Interviewer: The target is a DNA-binding MarR family transcriptional regulator from Actinomycetes.

Target sequence: MTRRAPQSTNPGRPDASSEGKLPADLAHAEALRTAVGTFVRQVRSRDTMPLGQAAVLGHLARAGNLPITALAELEGVRHQSMARTVALLVEQGLVATSVDERDRRRVSVGLLGEGARRLGEERWQRANAIATATATALTAEERALAERIPEILGKIGGSIA

Starting minibinder: DDVEIIKVKAKAKDELEMLKKIFEIANEIMIKYPGKNVKAKIDINGDEFEIIKKKDGSFELKTKNPKKRFIQFIFFLYFVLFFY

Folding the sequences together gives this model.
């Protein structure tokens, strides 16, 4: 993600007309962006399923059956790459494919019961890890602050819109 | 507005098991109702929760009990950061 440099970082004239807090506010915003990215990567490091495979299961759970072309578009990959991922999921018994009787080039993918179970298990393991870490790493004061994050993000988002 | 209304009652021995059951219910809703709006009213040990699933697959968990905001926060954090 590319971020624009702050508009008031001119060293020659940061004086009386500057907002005073813009460089510190931008440093805090950059630190937040970095912390969120690190947090997401750390949680995903506990995954037992490759991210591309988990993503396919997620798309099928949300939308129902989807053709390989739609899955490829959703993941931003070439059709051949998605076809390989789907083949691996079929081998694991997690999804099934079917061919349209009217157009054999159209391959539709559907989530099987074991695929649904595995997706739910993966989701719970992530949630459990986050809940456990939150309970052990935060003070009561920090936990109370964290619990307000959804409200705060809603407030910021409402101001932008 | 076509909204599926679901009612679930369950028991849990502690807060972590309560969170687990809420996640299990959310996953069942997602798989059973792809592309549908769903509202699930959930009672666990007398504590009321509401899961709201939208057609796009996004989820929200609501509770009126301030002592269960931790569960609401974990649910929010997961569904915002990992599957949107």
């Amino acid at each position: 993600m590319t971020r624009r440099a702050p508009q008031s970082t001119n060293p020659g004239r940061p004086d009386a007309s500057s907002e005073g807090k813009l460089p510190a506010d931008l440093a805090h915003a950059e630190a937040l962006r970095t912390a969120v990215g690190t947090f997401v990567r750390q949680v995903r490091s506990r995954d037992t399923m490759p991210l591309g495979q988990a993503a396919v299961l997620g798309h099928l759970a949300r939308a129902g059956n989807l053709p390989i072309t739609a899955l490829a578009e959703l993941e931003g990959v070439r059709h051949q790459s998605m076809a390989r991922t789907v083949a691996l999921l079929v081998e694991q018994g997690l999804v099934a494919t079917s061919v349209d009787e009217r157009d054999r080039r159209r391959v539709s993918v559907g989530l099987l019961g074991e695929g649904a179970r595995r997706l739910g298990e993966e989701r719970w393991q992530r949630a459990n890890a986050i809940a456990t870490a939150t309970a052990t790493a935060l003070t009561a004061e920090e936990r109370a602050l964290a619990e307000r994050i959804p409200e705060i993000l809603g407030k910021i988002g409402g101001s932008i819109a | 507005d076509d909204v599926e209304i679901i009612k679930v009652k369950a028991k849990a021995k502690d807060e972590l098991e309560m969170l687990k059951k809420i996640f299990e219910i959310a996953n069942e809703i997602m798989i059973k109702y792809p592309g549908k709006n769903v509202k699930a009213k959930i009672d666990i040990n007398g504590d009321e929760f509401e899961i709201i699933k939208k057609k796009d697959g996004s989820f929200e968990l609501k509770t009126k009990n301030p002592k269960k905001r931790f569960i609401q926060f974990i649910f929010f954090l997961y569904f915002v950061l990992f599957f949107y």

All structures and outcomes here are computed predictions, not measurements.

Is the first candidate, with binder changes N27D and F76Y, likely to gain or lose affinity?

Designer: It is predicted to lose affinity, so the starting design remains the baseline. Asn27 hydrogen-bonds to target Arg123 and touches Gly120, whereas Asp27 only grazes them. Tyr76 keeps the phenylalanine's contacts with target Pro150 and Leu153. Either change could be responsible.

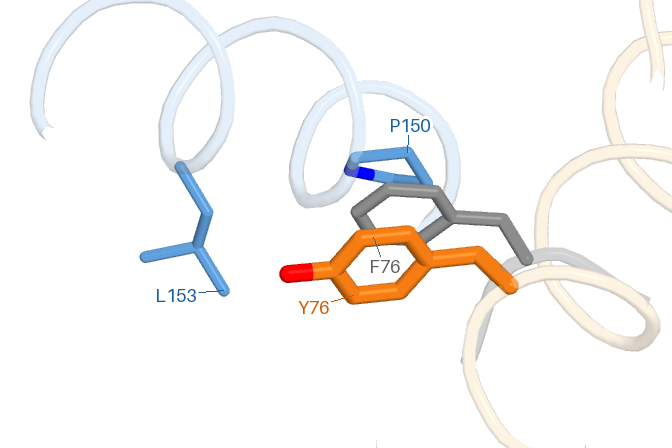
F76Y beside Pro150 and Leu153, with the old side chain gray, the new one orange and target residues blue. Each close-up shows one of several predicted models, with close polar atoms joined by dashes; the text follows the consensus of the predictions, so the two can differ.

Interviewer: What happens to binding with K20I and N27Q?

Designer: Predicted binding gets much weaker, and both are dropped. Lys20 originally lies against target Trp124, and Asn27 bonds to target Arg123. This candidate cannot be placed reliably on the target, so its contacts offer no explanation.

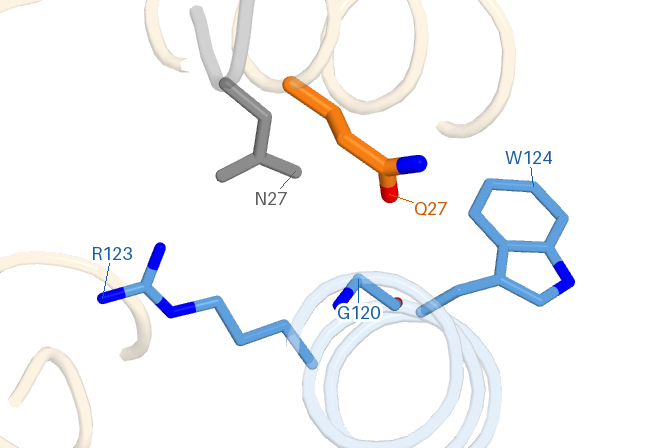
N27Q with target Gly120, Arg123 and Trp124.

Interviewer: Do K20R and I51L make a better or a worse binder?

Designer: A better one, as modelled, and both enter the baseline. Arg20 meets target Trp124 as lysine did, and its flat, charged tip may suit that ring better. Position 51, in a binder strand, has no lasting target contact either way. Binder Arg69 also reaches target Glu147, so the cause is uncertain.

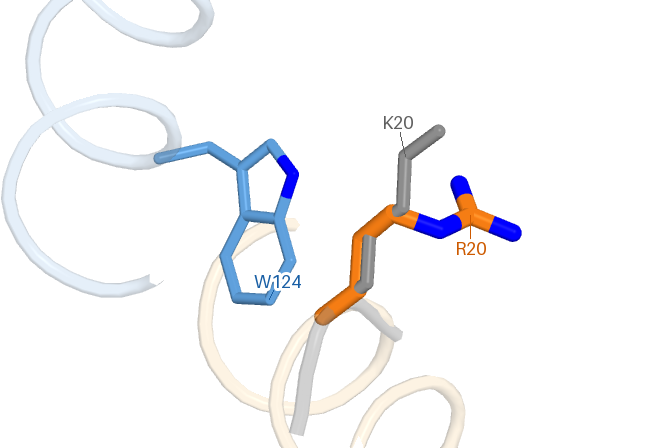
K20R with target Trp124.

Interviewer: Verdict on F23Y and R69L?

Designer: Detrimental in the prediction, so the baseline stays. Tyr23 still touches target Trp124 and Ala127, and Leu69 still meets target Glu147, but without a complementary charge. That may matter, as may binder Asn27 trading its bond to target Arg123 for one to the Ala116 backbone.

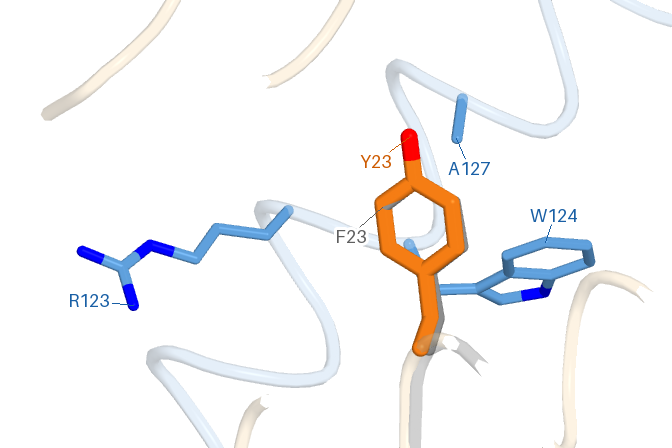
F23Y with target Arg123, Trp124 and Ala127.

Interviewer: How would F76Y and Y84E change engagement with the target?

Designer: They weaken modelled engagement, and neither is kept. The binder's terminal Tyr84 rests against target Leu51, Ala54 and Ala55; glutamate exchanges that packing for salt bridges to target Arg44 and Arg126. Position 76 keeps its partners, but F76Y now appears in two losing candidates, making it a suspect.

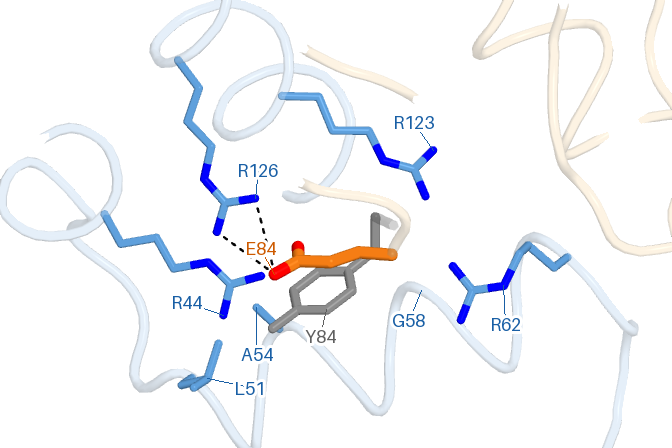
Y84E with target residues including Arg44, Leu51, Ala54 and Arg126.

Interviewer: Would Y84Q strengthen the grip?

Designer: No, predicted binding stays roughly where it was, as does the baseline. Gln84 loses the tyrosine's packing, and its backbone hydrogen bond moves from target Arg123 to Arg62. The ring therefore seems dispensable.

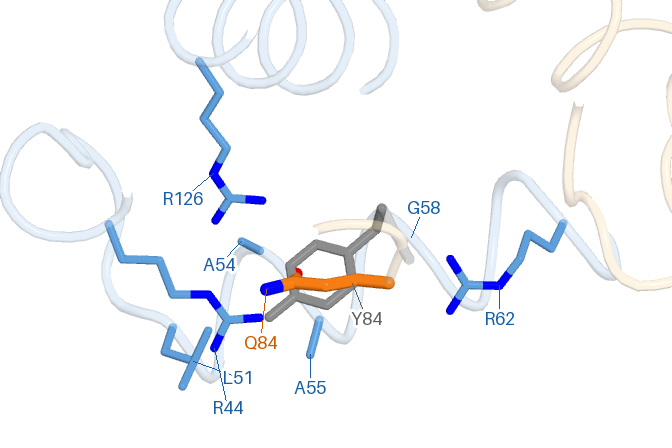
Y84Q with target residues including Leu51, Ala54, Ala55 and Arg62.

Interviewer: Is Y78E likely to gain or lose affinity?

Designer: It is predicted to gain, and joins the baseline. Tyr78, in the binder's second helix, lies against target Arg123 and Arg126. Glutamate keeps those contacts and adds a salt bridge to Arg126. This change comes alone, so it earns the credit, probably for bringing negative charge to a positive patch.

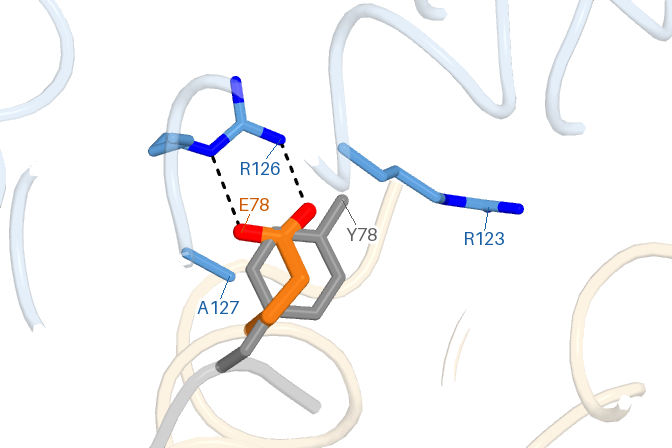
Y78E with target Arg123, Arg126 and Ala127.

Interviewer: What happens if we go with M30E and V80L?

Designer: Computed binding improves, and both carry forward. Met30, in the binder's first helix, touches target Ala61, Arg62 and Arg123. Glu30 keeps those neighbours and forms a salt bridge with Arg123. Neither valine nor leucine at 80 consistently touches the target here, so charge pairing is the likelier explanation, though it isn't isolated.

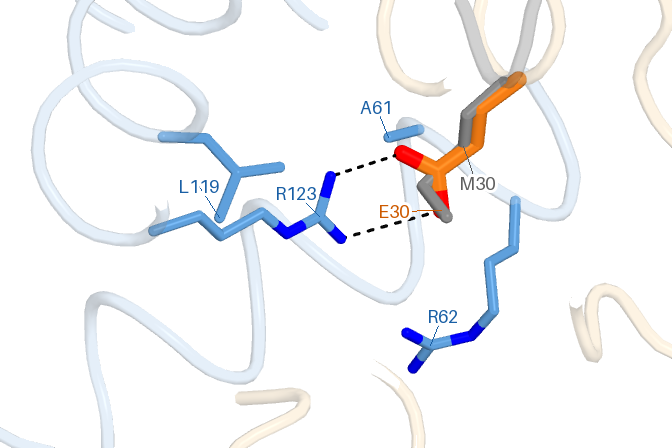
M30E with target Ala61, Arg62, Leu119 and Arg123.

Interviewer: Better or worse with K67A and E78D?

Designer: Far worse by prediction, so neither stays. Binder loop position 67 has no stable target contact before or after. Asp78 forms salt bridges with target Arg123 as well as Arg126, yet binder Asn27 loses its bond to Arg123, and binder Phe82 leaves target Phe39 and Val40. The shorter acid may pair its charge at the expense of the surrounding fit.

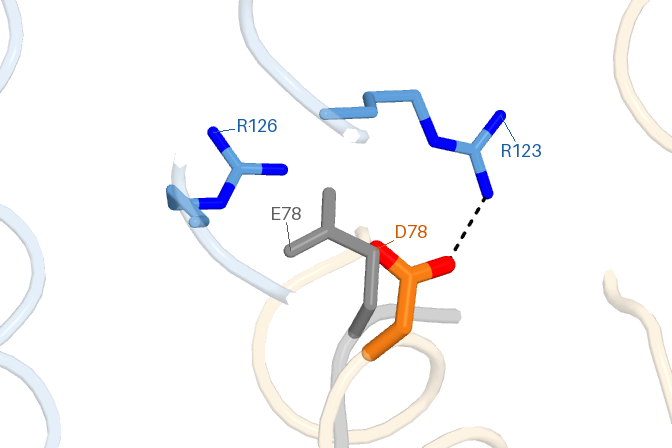
E78D with target Arg123 and Arg126.

Interviewer: Your verdict on F70W with E78D?

Designer: Detrimental, as computed; the baseline holds. Phe70 sits against target Ala131, Thr134 and Arg143, while Trp70 leans on Arg143 and Glu147 instead. Asp78 retains the bridge to target Arg126 and bonds to the Ala127 backbone. A second loss involving aspartate suggests that glutamate's reach matters.

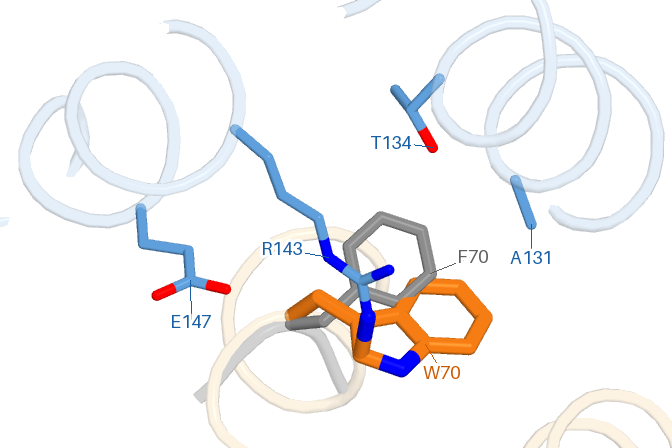
F70W with target Ala131, Thr134, Arg143 and Glu147.

Interviewer: How would N27L and K67A affect engagement?

Designer: They leave predicted engagement about the same and aren't adopted. Leu27 replaces the hydrogen bond to target Arg123 with a nonpolar contact to Leu119, perhaps an even trade. Ala67 again finds no steady partner, and its apparent harmlessness points further toward E78D in the earlier loss.

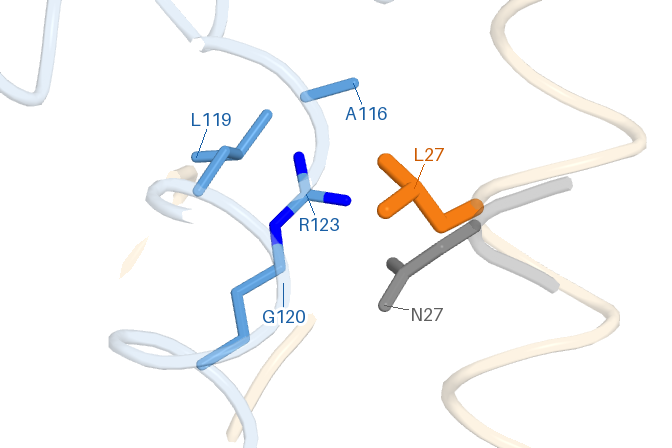
N27L with target Ala116, Leu119, Gly120 and Arg123.

Interviewer: Would D47N and F76N strengthen the grip?

Designer: Yes, modelled binding strengthens, and both join the baseline. Binder strand position 47 has no persistent target contact in either form. Asn76 keeps target Pro150 but gives up Leu153, while binder Leu77 and Leu80 now reach Pro150. A smaller residue may let the helix settle closer, though D47N could contribute too.

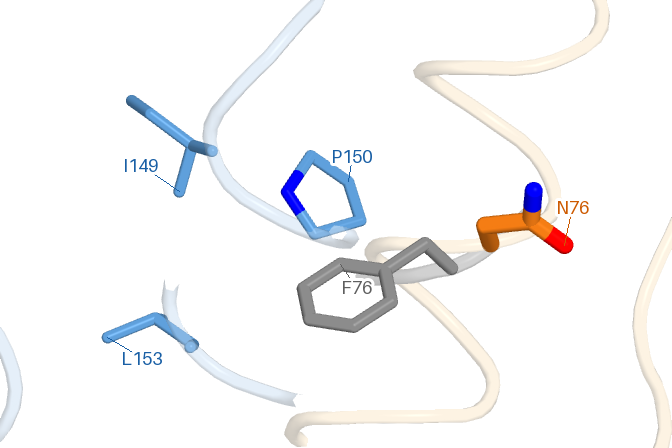
F76N with target Ile149, Pro150 and Leu153.

Interviewer: Is affinity likely to rise or fall with K64E and F70W?

Designer: Likely neither; predicted affinity holds, and the baseline stays. Binder loop position 64 remains without a regular partner. Trp70 loses the packing against target Ala131, Thr134 and Arg143 but makes a backbone hydrogen bond to Glu147. That, and a new bond from binder Tyr84 to target Arg44, may compensate.

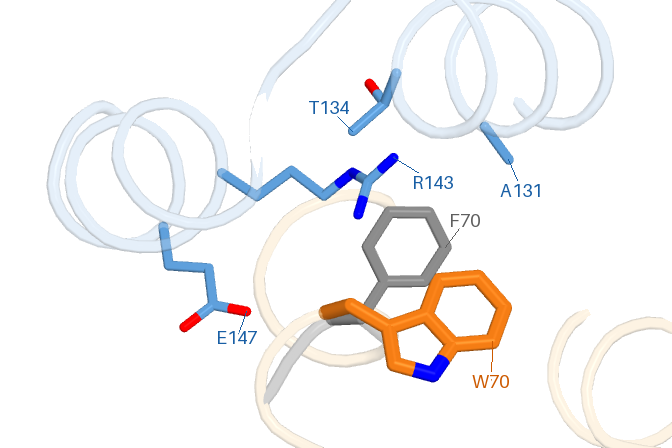
F70W beside target Ala131, Thr134, Arg143 and Glu147.

Interviewer: What happens to binding with F23W and N76M?

Designer: It gets much weaker in the prediction, so both are discarded. Met76 touches target Pro150 as asparagine did. Trp23 keeps target Trp124 and Ala127 and adds Arg123, which loses its packing with binder Glu78 and Phe79. The larger ring may crowd that arginine, but methionine could share the blame.

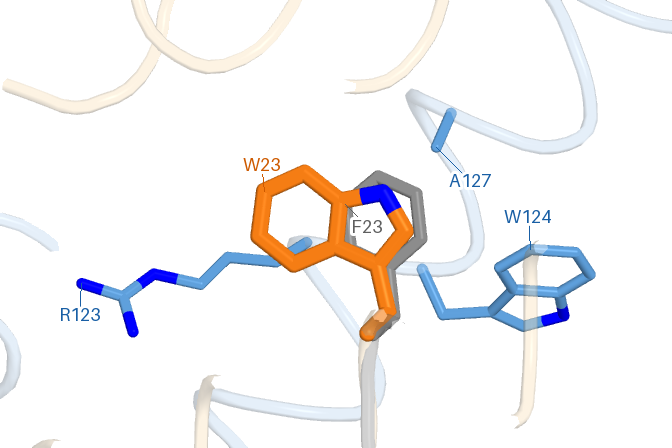
F23W with target Arg123, Trp124 and Ala127.

Interviewer: Do I31V and F70W make the binder better or worse?

Designer: Neither; it is predicted to stay comparable, and they aren't kept. Ile31 rests against target Ala61 and Ala116, which the shorter valine only brushes. Trp70 again exchanges packing for a backbone bond to target Glu147. The contacts don't make clear why the thinner packing costs so little.

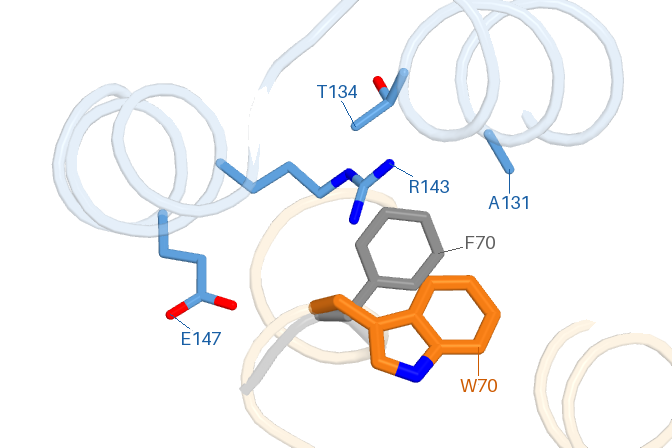
F70W among target Ala131, Thr134, Arg143 and Glu147.

Interviewer: Verdict on L16V?

Designer: Neutral, as modelled, so Leu16 stays. Both side chains touch target Trp124, suggesting that a smaller hydrophobic residue suffices.

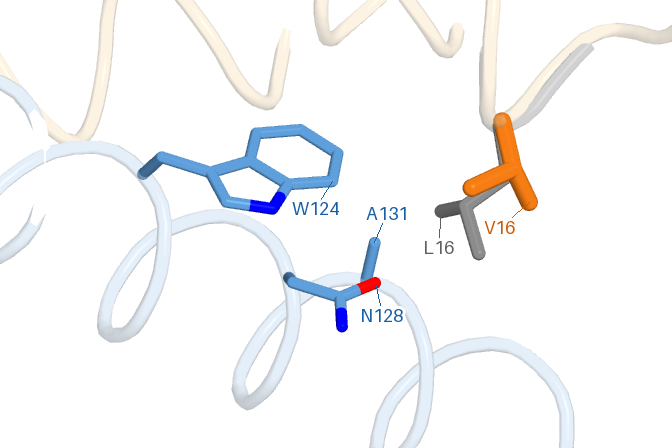
L16V with target Trp124, Asn128 and Ala131.

Interviewer: Which design comes out best overall?

Designer: The one carrying K20R, M30E, D47N, I51L, F76N, Y78E and V80L. It is predicted to bind far better than the start, with a confidently modelled interface.

Final sequence: DDVEIIKVKAKAKDELEMLRKIFEIANEIEIKYPGKNVKAKIDINGNEFELIKKKDGSFELKTKNPKKRFIQFIFNLEFLLFFY

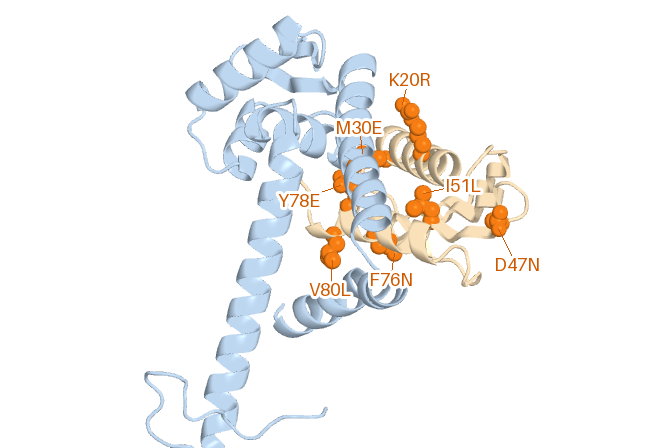
The final complex, with the target pale blue, the binder pale orange and side chains that differ from the start as orange spheres.

Interviewer: What does this target want from a binder?

Designer: The predictions favor acidic side chains facing target Arg123 and Arg126, within a broad hydrophobic interface. Glutamate at binder position 78 has the clearest support, and glutamate at 30 probably helps too.

On the binder's first helix, Leu16, Leu19, Arg20 and Phe23 gather around target Trp124. In and just beyond the second, nonpolar residues carry the packing: Phe70 and Ile74 meet target Ala131, Phe73 and Leu80 meet target Pro150, and Leu77, Leu81 and Phe82 cover the target's Phe39, Val40 and Val43 patch. A small residue such as asparagine appears to suit binder position 76, while 16, 31, 70 and 84 tolerate some variation.

The predictions argue against shortening Glu78 to aspartate. More tentatively, since these changes come only in pairs, they disfavor larger rings at 23, tyrosine or methionine at 76, isoleucine at 20, leucine at 69, and aspartate or glutamine at 27. New salt bridges seem to pay when the surrounding packing largely survives.